Scientist: What is the target?

Colleague: A bacterial protein containing a PrcB C-terminal domain, possibly just one domain of the full protein. The site combines strands and loops, with both hydrophobic and positively charged side chains.

Scientist: The target sequence is: MKWGLWLAGGLLLLILAGCRDIRVRTYAQGFSFVPATGPQITVIRSAGEMERLGIDLRGIDYRHVFAVVLLMGPHDVEGFHQVIVSIKANDTRVRVVAFEQPSDKPGVDRPNRSYTVWVIPNLVYRPGAQVQAVTPDGAPFASTTLP

The starting minibinder, 86 residues long, is: SDFLDSVDKDEVLAKIREVAKRLAKRQGVDATDSDIDIVAAEGNRLEIEAGDAVFEVFIEDDYIEIRSSDGDVFRITKDGDVIEVN

Computed backbone of the complex, before any changes:
């Protein structure tokens, strides 16, 4: 579908994003070693917030963008990596379908969570939108709301 | 303060659409506002379709830049000016 419905004012941006799902490309993947008890999906709007998650990403200019971060685990052994089946975003939600796979090779015994980071322009930011991670079977395992 | 905090987002979006329609017309595509969709986002970059034409939008400190596949480049400044850049 190559068209959207346009309305005046701030609703126009919402309708642009809300008429169809947009593709969001992975910005980074890696591992966090900050102690944690479970999976998490969260919205990051500053470098300090990203650092507190144990994710060292430099060069993100939060004046223009925000990030969505999916953390999975924890695991006792390094090497579990996220497989992102899909990410779909519109004006009311961001929905990630994901699971983890172990590495084929022995990992170091170090507690960790895997992460994926998406970086999205503030121009399309929608306060109140739901952010949810689900397994391929449709079971939700982490959620938040865009603040 | 950042560019988007200091400007009316609706006005910026309207100018982005106007530039997209102009660039699409250079490629032989008559797009209307209803033909313009955001189809991808990555970092400070958006991908916009205007009918069959595709454009990249980059949100920077002092301007928003719109690029076509043909090499045309436009910028929308903080003052709302639309300027062509080569």
């Amino acid at each position: 579908m190559k068209w959207g419905l346009w309305l005046a004012g701030g609703l126009l941006l919402l309708i642009l994003a809300g008429c169809r799902d947009i593709r969001v490309r992975t910005y980074a993947q890696g591992f966090s070693f900050v102690p944690a008890t479970g999976p998490q999906i969260t919205v990051i709007r500053s470098a300090g917030e990203m650092e507190r998650l144990g994710i060292d990403l430099r060069g993100i200019d939060y004046r223009h963008v925000f990030a969505v971060v999916l953390l999975m685990g924890p695991h006792d052994v390094e090497g579990f990596h996220q497989v992102i089946v899909s990410i779909k975003a519109n004006d009311t939600r961001v929905r990630v379908v994901a699971f983890e796979q172990p590495s084929d090779k022995p990992g170091v015994d170090r507690p960790n969570r895997s992460y994926t980071v998406w970086v999205i322009p503030n121009l399309v930011y929608r306060p109140g939108a739901q952010v949810q991670a689900v397994t391929p079977d449709g079971a939700p395992f982490a959620s938040t709301t865009l603040p | 303060s950042d560019f988007l905090d200091s400007v009316d987002k609706d006005e910026v979006l309207a100018k982005i659409r106007e530039v997209a329609k102009r660039l699409a017309k250079r490629q032989g595509v008559d797009a209307t506002d209803s033909d313009i969709d955001i189809v991808a986002a990555e970092g400070n970059r958006l991908e916009i379709e205007a009918g069959d034409a595709v454009f990249e939008v980059f949100i920077e400190d002092d301007y928003i830049e719109i690029r076509s596949s043909d090499g045309d480049v436009f910028r929308i400044t903080k003052d709302g000016d639309v300027i062509e850049v080569n």

Colleague: Its position on the target is uncertain at the outset. All structures and outcomes here are computed, and none comes from an experiment.

Scientist: What does A to N at position 41, in the binder's first strand, do?

Colleague: A41 has no reliable contacts to lose. Predicted binding is about the same, and the binder remains unplaced.

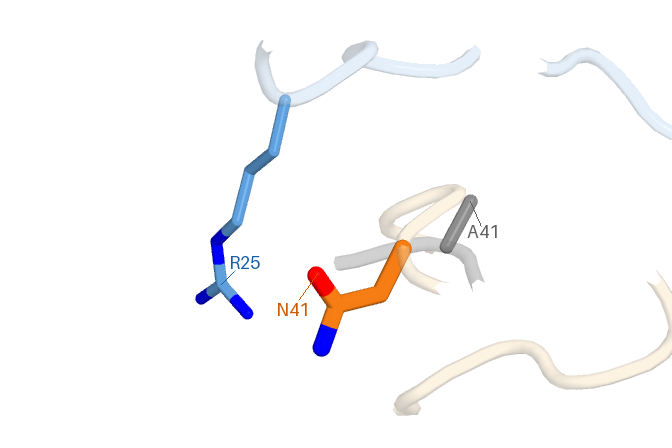
A41N near target R25, with the old binder overlaid on the new pose; old side chains are gray, new ones orange and target residues blue. Each close-up shows one of several predicted models, with close polar atoms joined by dashes; only those that persist from model to model count as bonds in the text.

Scientist: And I to K at position 38 with V to I at position 39?

Colleague: Both lie in that strand, with no known partners. The variant is predicted to bind more weakly. Without a dependable pose, neither mutation can be singled out.

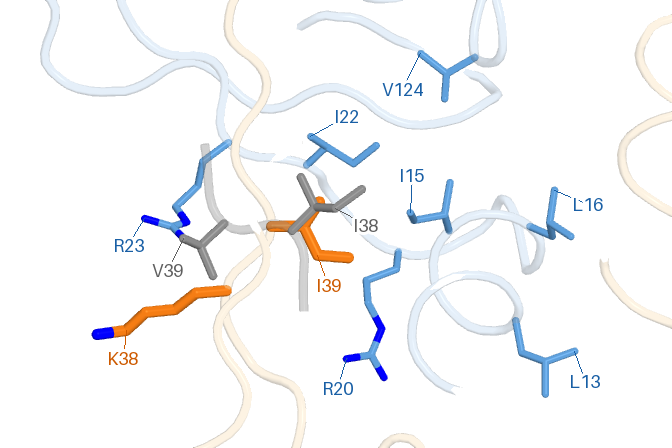
I38K and V39I, with target residues including R20, I22, R23 and V124.

Scientist: What about E to K at position 49, in the second strand?

Colleague: E49 has no established contact. Reversing its charge leaves predicted binding essentially unchanged and the placement unresolved.

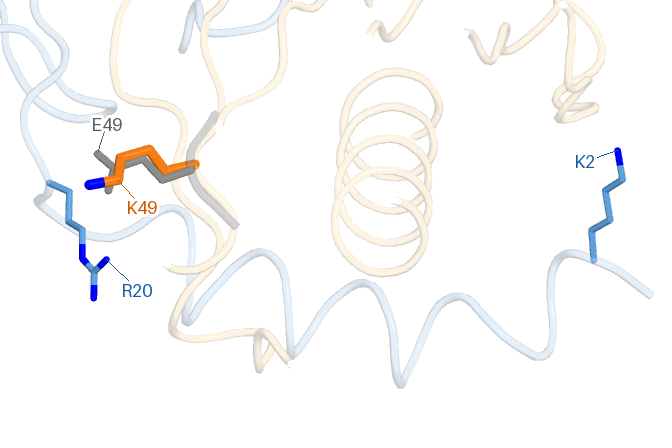
E49K with target K2 and R20.

Scientist: G to I at position 43?

Colleague: This loop glycine has no assignable partner either. The mutation is expected to hurt. Glycine allows backbone angles that branched residues resist, which may matter here, although the pose stays uncertain.

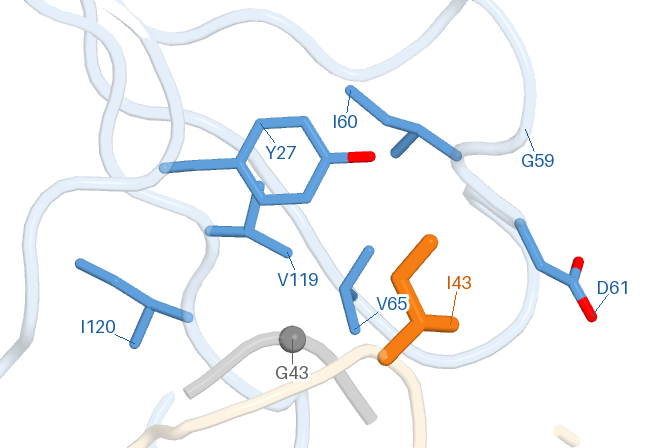
G43I with target residues including V65, V119 and I120.

Scientist: How does D to E at position 2 fare?

Colleague: D2 is in the first helix, its contacts unknown. Lengthening the acid makes no real difference to predicted binding, and no clear pose emerges.

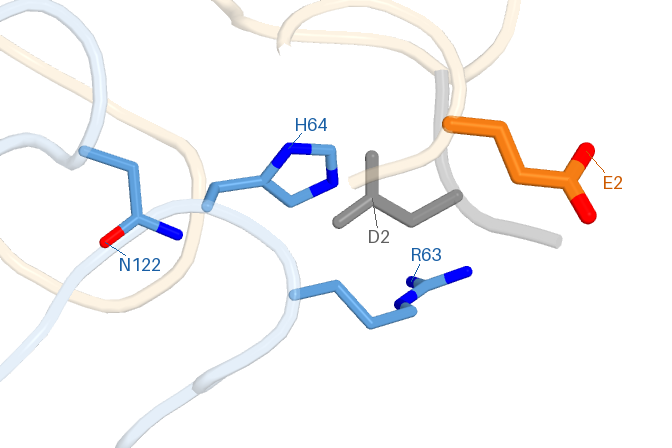
D2E with target R63, H64 and N122.

Scientist: And G to V at position 43?

Colleague: Again, the glycine's partners are unknown. Valine is predicted to impair binding, still without a trustworthy pose. Both branched replacements suggest that this loop needs flexibility or has little room.

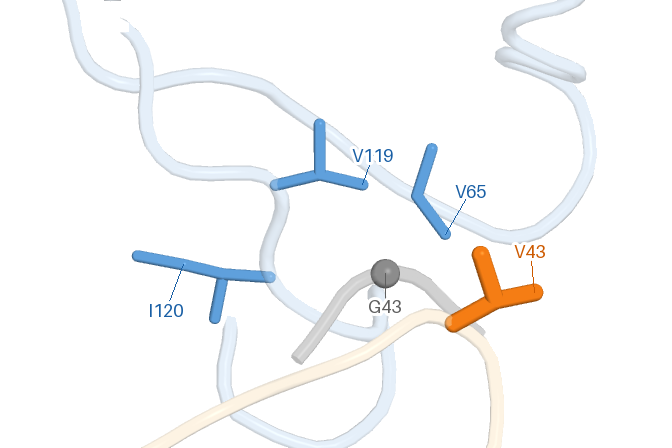
G43V with target V65, V119 and I120.

Scientist: What happens with D to S at position 2?

Colleague: Starting from the same unplaced aspartate, the modelled interface improves, and this becomes the working design. The binder now has a credible pose, with S2 grazing target R63 and H64. A small neutral residue may suit this spot better than either acid, but such faint contacts don't explain why.

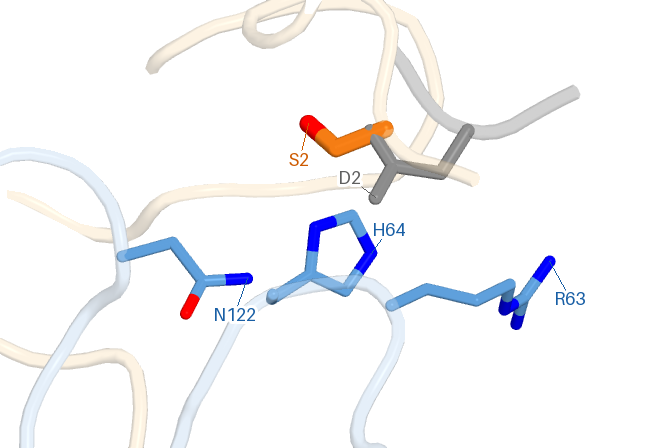
D2S with target R63, H64 and N122.

Scientist: Suppose we combine S to D at position 2 with I to V at position 38.

Colleague: S2 makes those faint contacts, and I38 rests against target I22. Predicted binding is much weaker, and the pose becomes unreliable. Restoring aspartate presumably undoes the earlier gain, while the shorter valine may also sacrifice hydrophobic contact.

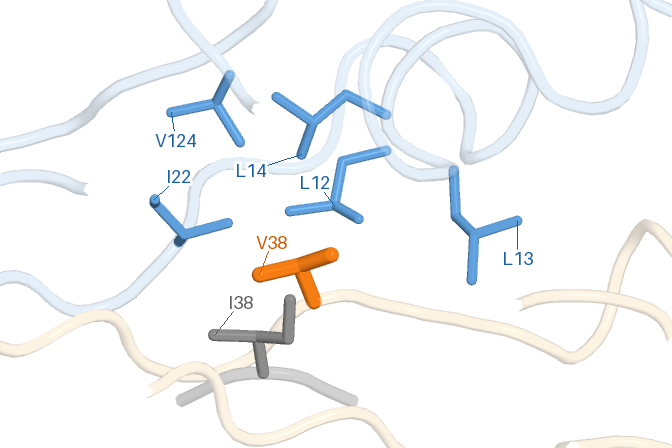
I38V with target residues including I22 and V124.

Scientist: What about I to N at position 38 with N to Y at position 44?

Colleague: I38 meets target I22, while N44, in a loop, brushes target H64, V65 and P121. The modelled interface deteriorates sharply, leaving no dependable pose. A polar group against I22 or a bulky ring in the loop could each be responsible.

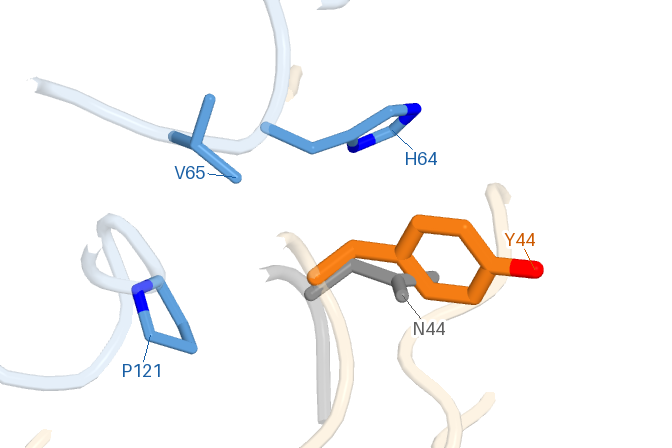
N44Y with target H64, V65 and P121.

Scientist: S to E at position 34?

Colleague: This loop serine makes no lasting contact. Predicted binding hardly changes, so the working design stays. E34 just reaches target R20, and the pose shifts: binder S2 and L4 engage target R63 and N122, while binder D61 loses its packing against H64. Those changes may offset one another.

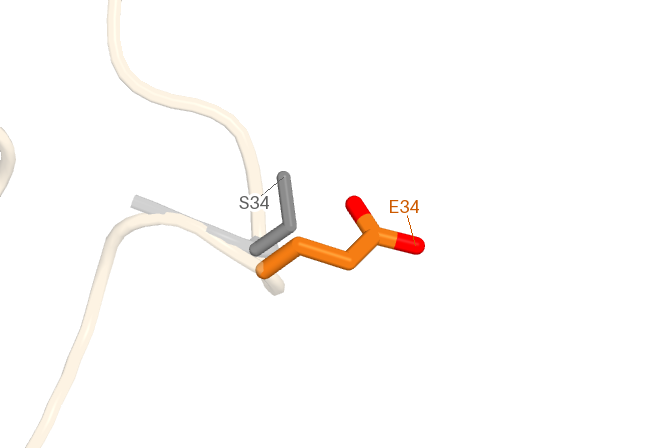
S34E, with no target residue close enough to draw.

Scientist: And A to I at position 41?

Colleague: A41 touches target P121 and forms a backbone hydrogen bond with R23. The variant is predicted to bind more weakly and cannot be placed reliably. Isoleucine may be too large for this particular arrangement.

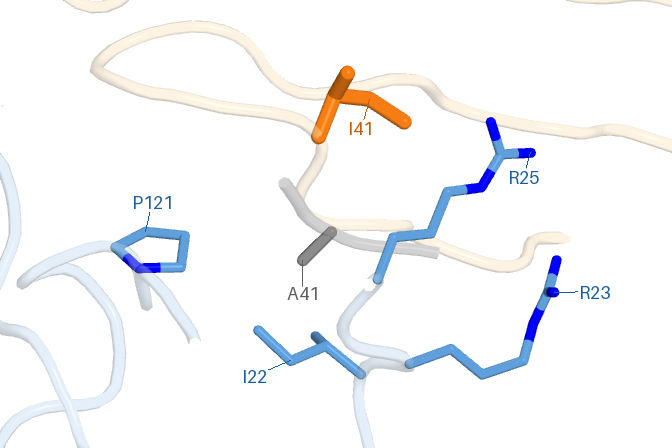
A41I with target I22, R23, R25 and P121.

Scientist: What does I to T at position 59 do?

Colleague: I59, in the third strand, sits against target P121 and L123. Predicted binding is much stronger, making this the working design. T59 only skims target H64 and L123, and the binder repositions. Its S2 packs against target R63 and hydrogen-bonds to that residue's backbone, and its L4 meets N122. Meanwhile, binder V12, I38 and A41 lose their packing against L123, I22 and P121, respectively. The smaller side chain may let the binder settle better, though the contacts alone don't account for so large a gain.

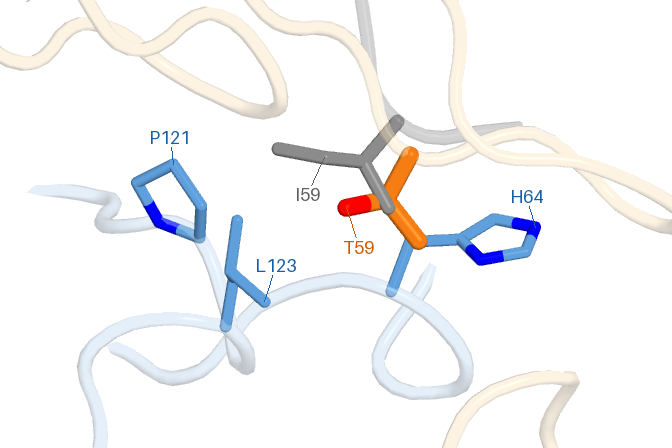
I59T with target H64, P121 and L123.

Scientist: How about D to Q at position 37 with A to I at position 41?

Colleague: In the first strand, D37 lies against target R20 and forms a salt bridge with it, and A41 keeps its backbone bond to R23. The pair is predicted to improve binding and is carried forward. Q37 still lies against R20, now with a hydrogen bond. I41 nestles among target I22, V24, I120 and P121, and its backbone bonds to both R23 and R25. Binder N44 gains contact with V65, while S2 loses its hydrogen bond.

Scientist: Why does the same isoleucine fare differently now?

Colleague: Perhaps the shift accompanying T59 makes room for it in that hydrophobic patch. But Q37 arrives too, so neither mutation can take sole credit.

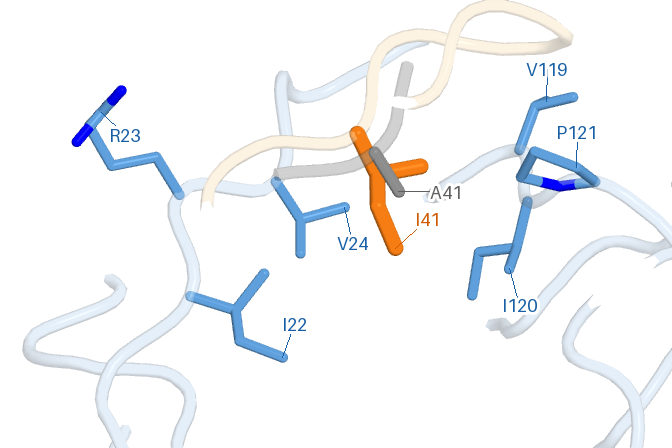
A41I with target residues including I22, V24, I120 and P121.

Scientist: And L to H at position 4 with I to L at position 41?

Colleague: L4 touches target N122 and L123, and I41 fills the patch just described. This variant is predicted to bind far more weakly. H4 loses L123, and L41 loses I120 despite keeping its backbone bonds. Binder I16 and N44 also part from L123 and V65. Histidine's polarity, leucine's different branching or both could be loosening the fit.

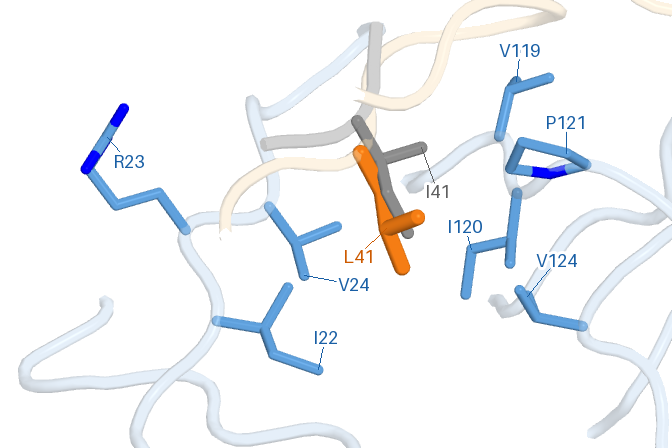
I41L with target residues including I22, V24, I120 and P121.

Scientist: What about E to P at position 60?

Colleague: E60, in a loop, has only glancing contact with target H64. The mutation is expected to hurt. Proline keeps that contact and binder T59 gains packing against L123, but I41 and N44 lose P121 and V65. A stiffer loop may disturb how the binder sits.

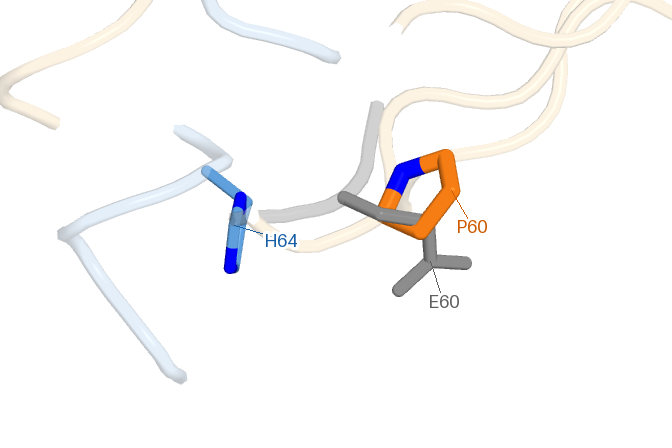
E60P with target H64.

Scientist: What does S to E at position 34 do in this working design?

Colleague: The serine still has no consistent partner, and predicted binding is again about level. Glutamate finds none either, suggesting that this position lies outside the main interface.

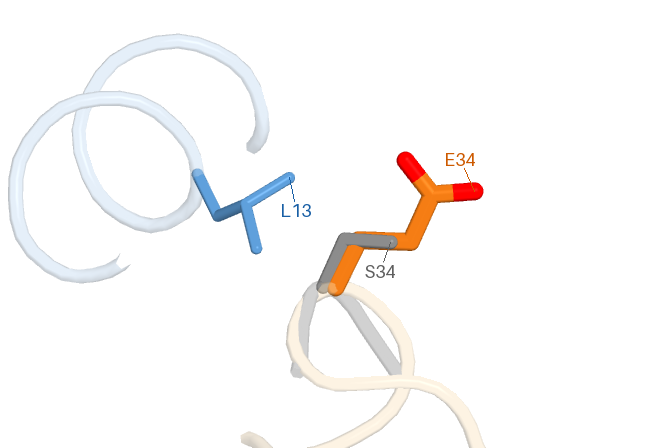
S34E near target L13, with the old binder overlaid on the new pose.

Scientist: K to E at position 9?

Colleague: K9, in the second helix, lies against target L123 and hydrogen-bonds to the backbone of N122 and Y125. The modelled interface deteriorates. E9 merely grazes target R126, and although binder I38 gains V124, I41 and N44 lose P121 and V65. Lysine can donate hydrogen bonds to backbone carbonyls and glutamate cannot, which probably outweighs any attraction to arginine.

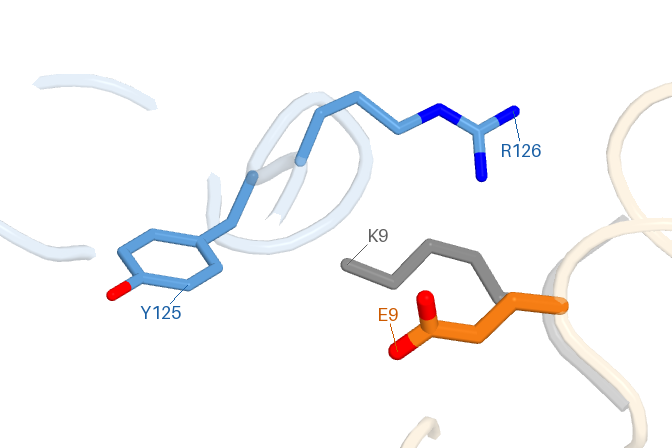
K9E with target Y125 and R126.

Scientist: And F to V at position 55?

Colleague: F55, in the third strand, has no persistent target contact. Predicted binding is much the same. Valine also stays clear of the target, and binder I41 loses P121 at little apparent cost. The mutation is not kept.

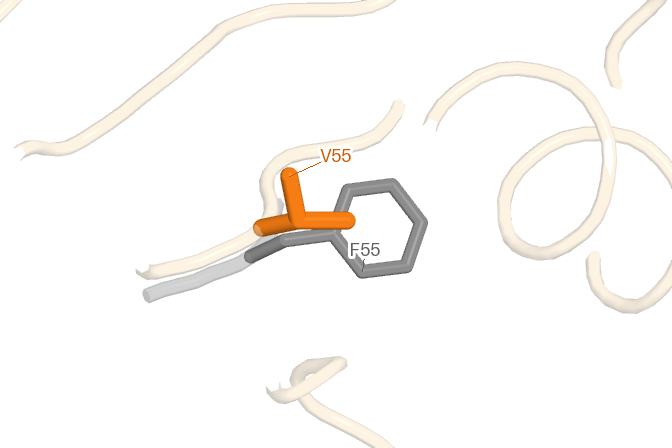
F55V, with no target residue close enough to draw.

Scientist: Which design comes out best overall?

Colleague: The one carrying D to S at position 2, D to Q at position 37, A to I at position 41 and I to T at position 59. It is predicted to bind far more tightly than the start, with a confidently modelled interface.

Its sequence is: SSFLDSVDKDEVLAKIREVAKRLAKRQGVDATDSDIQIVAIEGNRLEIEAGDAVFEVFTEDDYIEIRSSDGDVFRITKDGDVIEVN

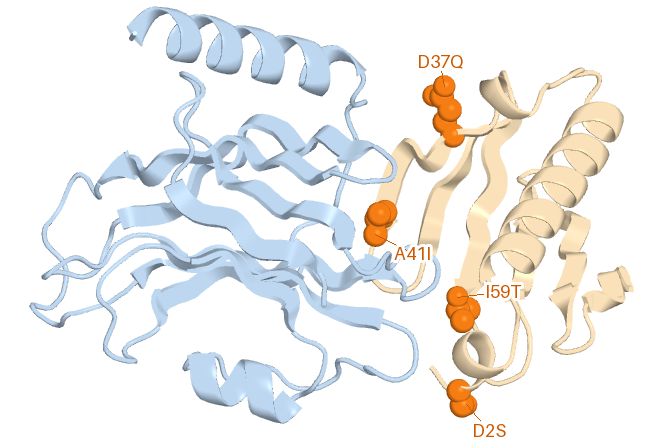
The final complex, with the target pale blue, the binder pale orange and side chains that differ from the start as orange spheres.

Scientist: So what does this target want from a binder?

Colleague: The predictions favor a strand running alongside target R23 to R25, held by backbone hydrogen bonds from binder V39 and I41, followed by G43 bonding to the backbone of target V119. Hydrophobic side chains support it: binder I41 fills the patch around I120, I38 meets I22, and L46 meets V124. From the helices, binder L4, L13 and I16 gather around target L123, while K9 donates hydrogen bonds to the nearby backbone.

The target's arginines take polar or acidic partners: binder Q37 for R20, E47 for R23, E42 for R25 and D61 for R63, with D61 also hydrogen-bonding to H64. Small polar residues are favored at binder positions 2 and 59.

The predictions argue against acids at binder positions 2 and 9, branched residues at 43 and proline at 60. Replacing L4, I38, I41 or N44 also looks risky, though that evidence comes only from paired mutations. Isoleucine at 41 is favored only in context, here alongside T59 and Q37.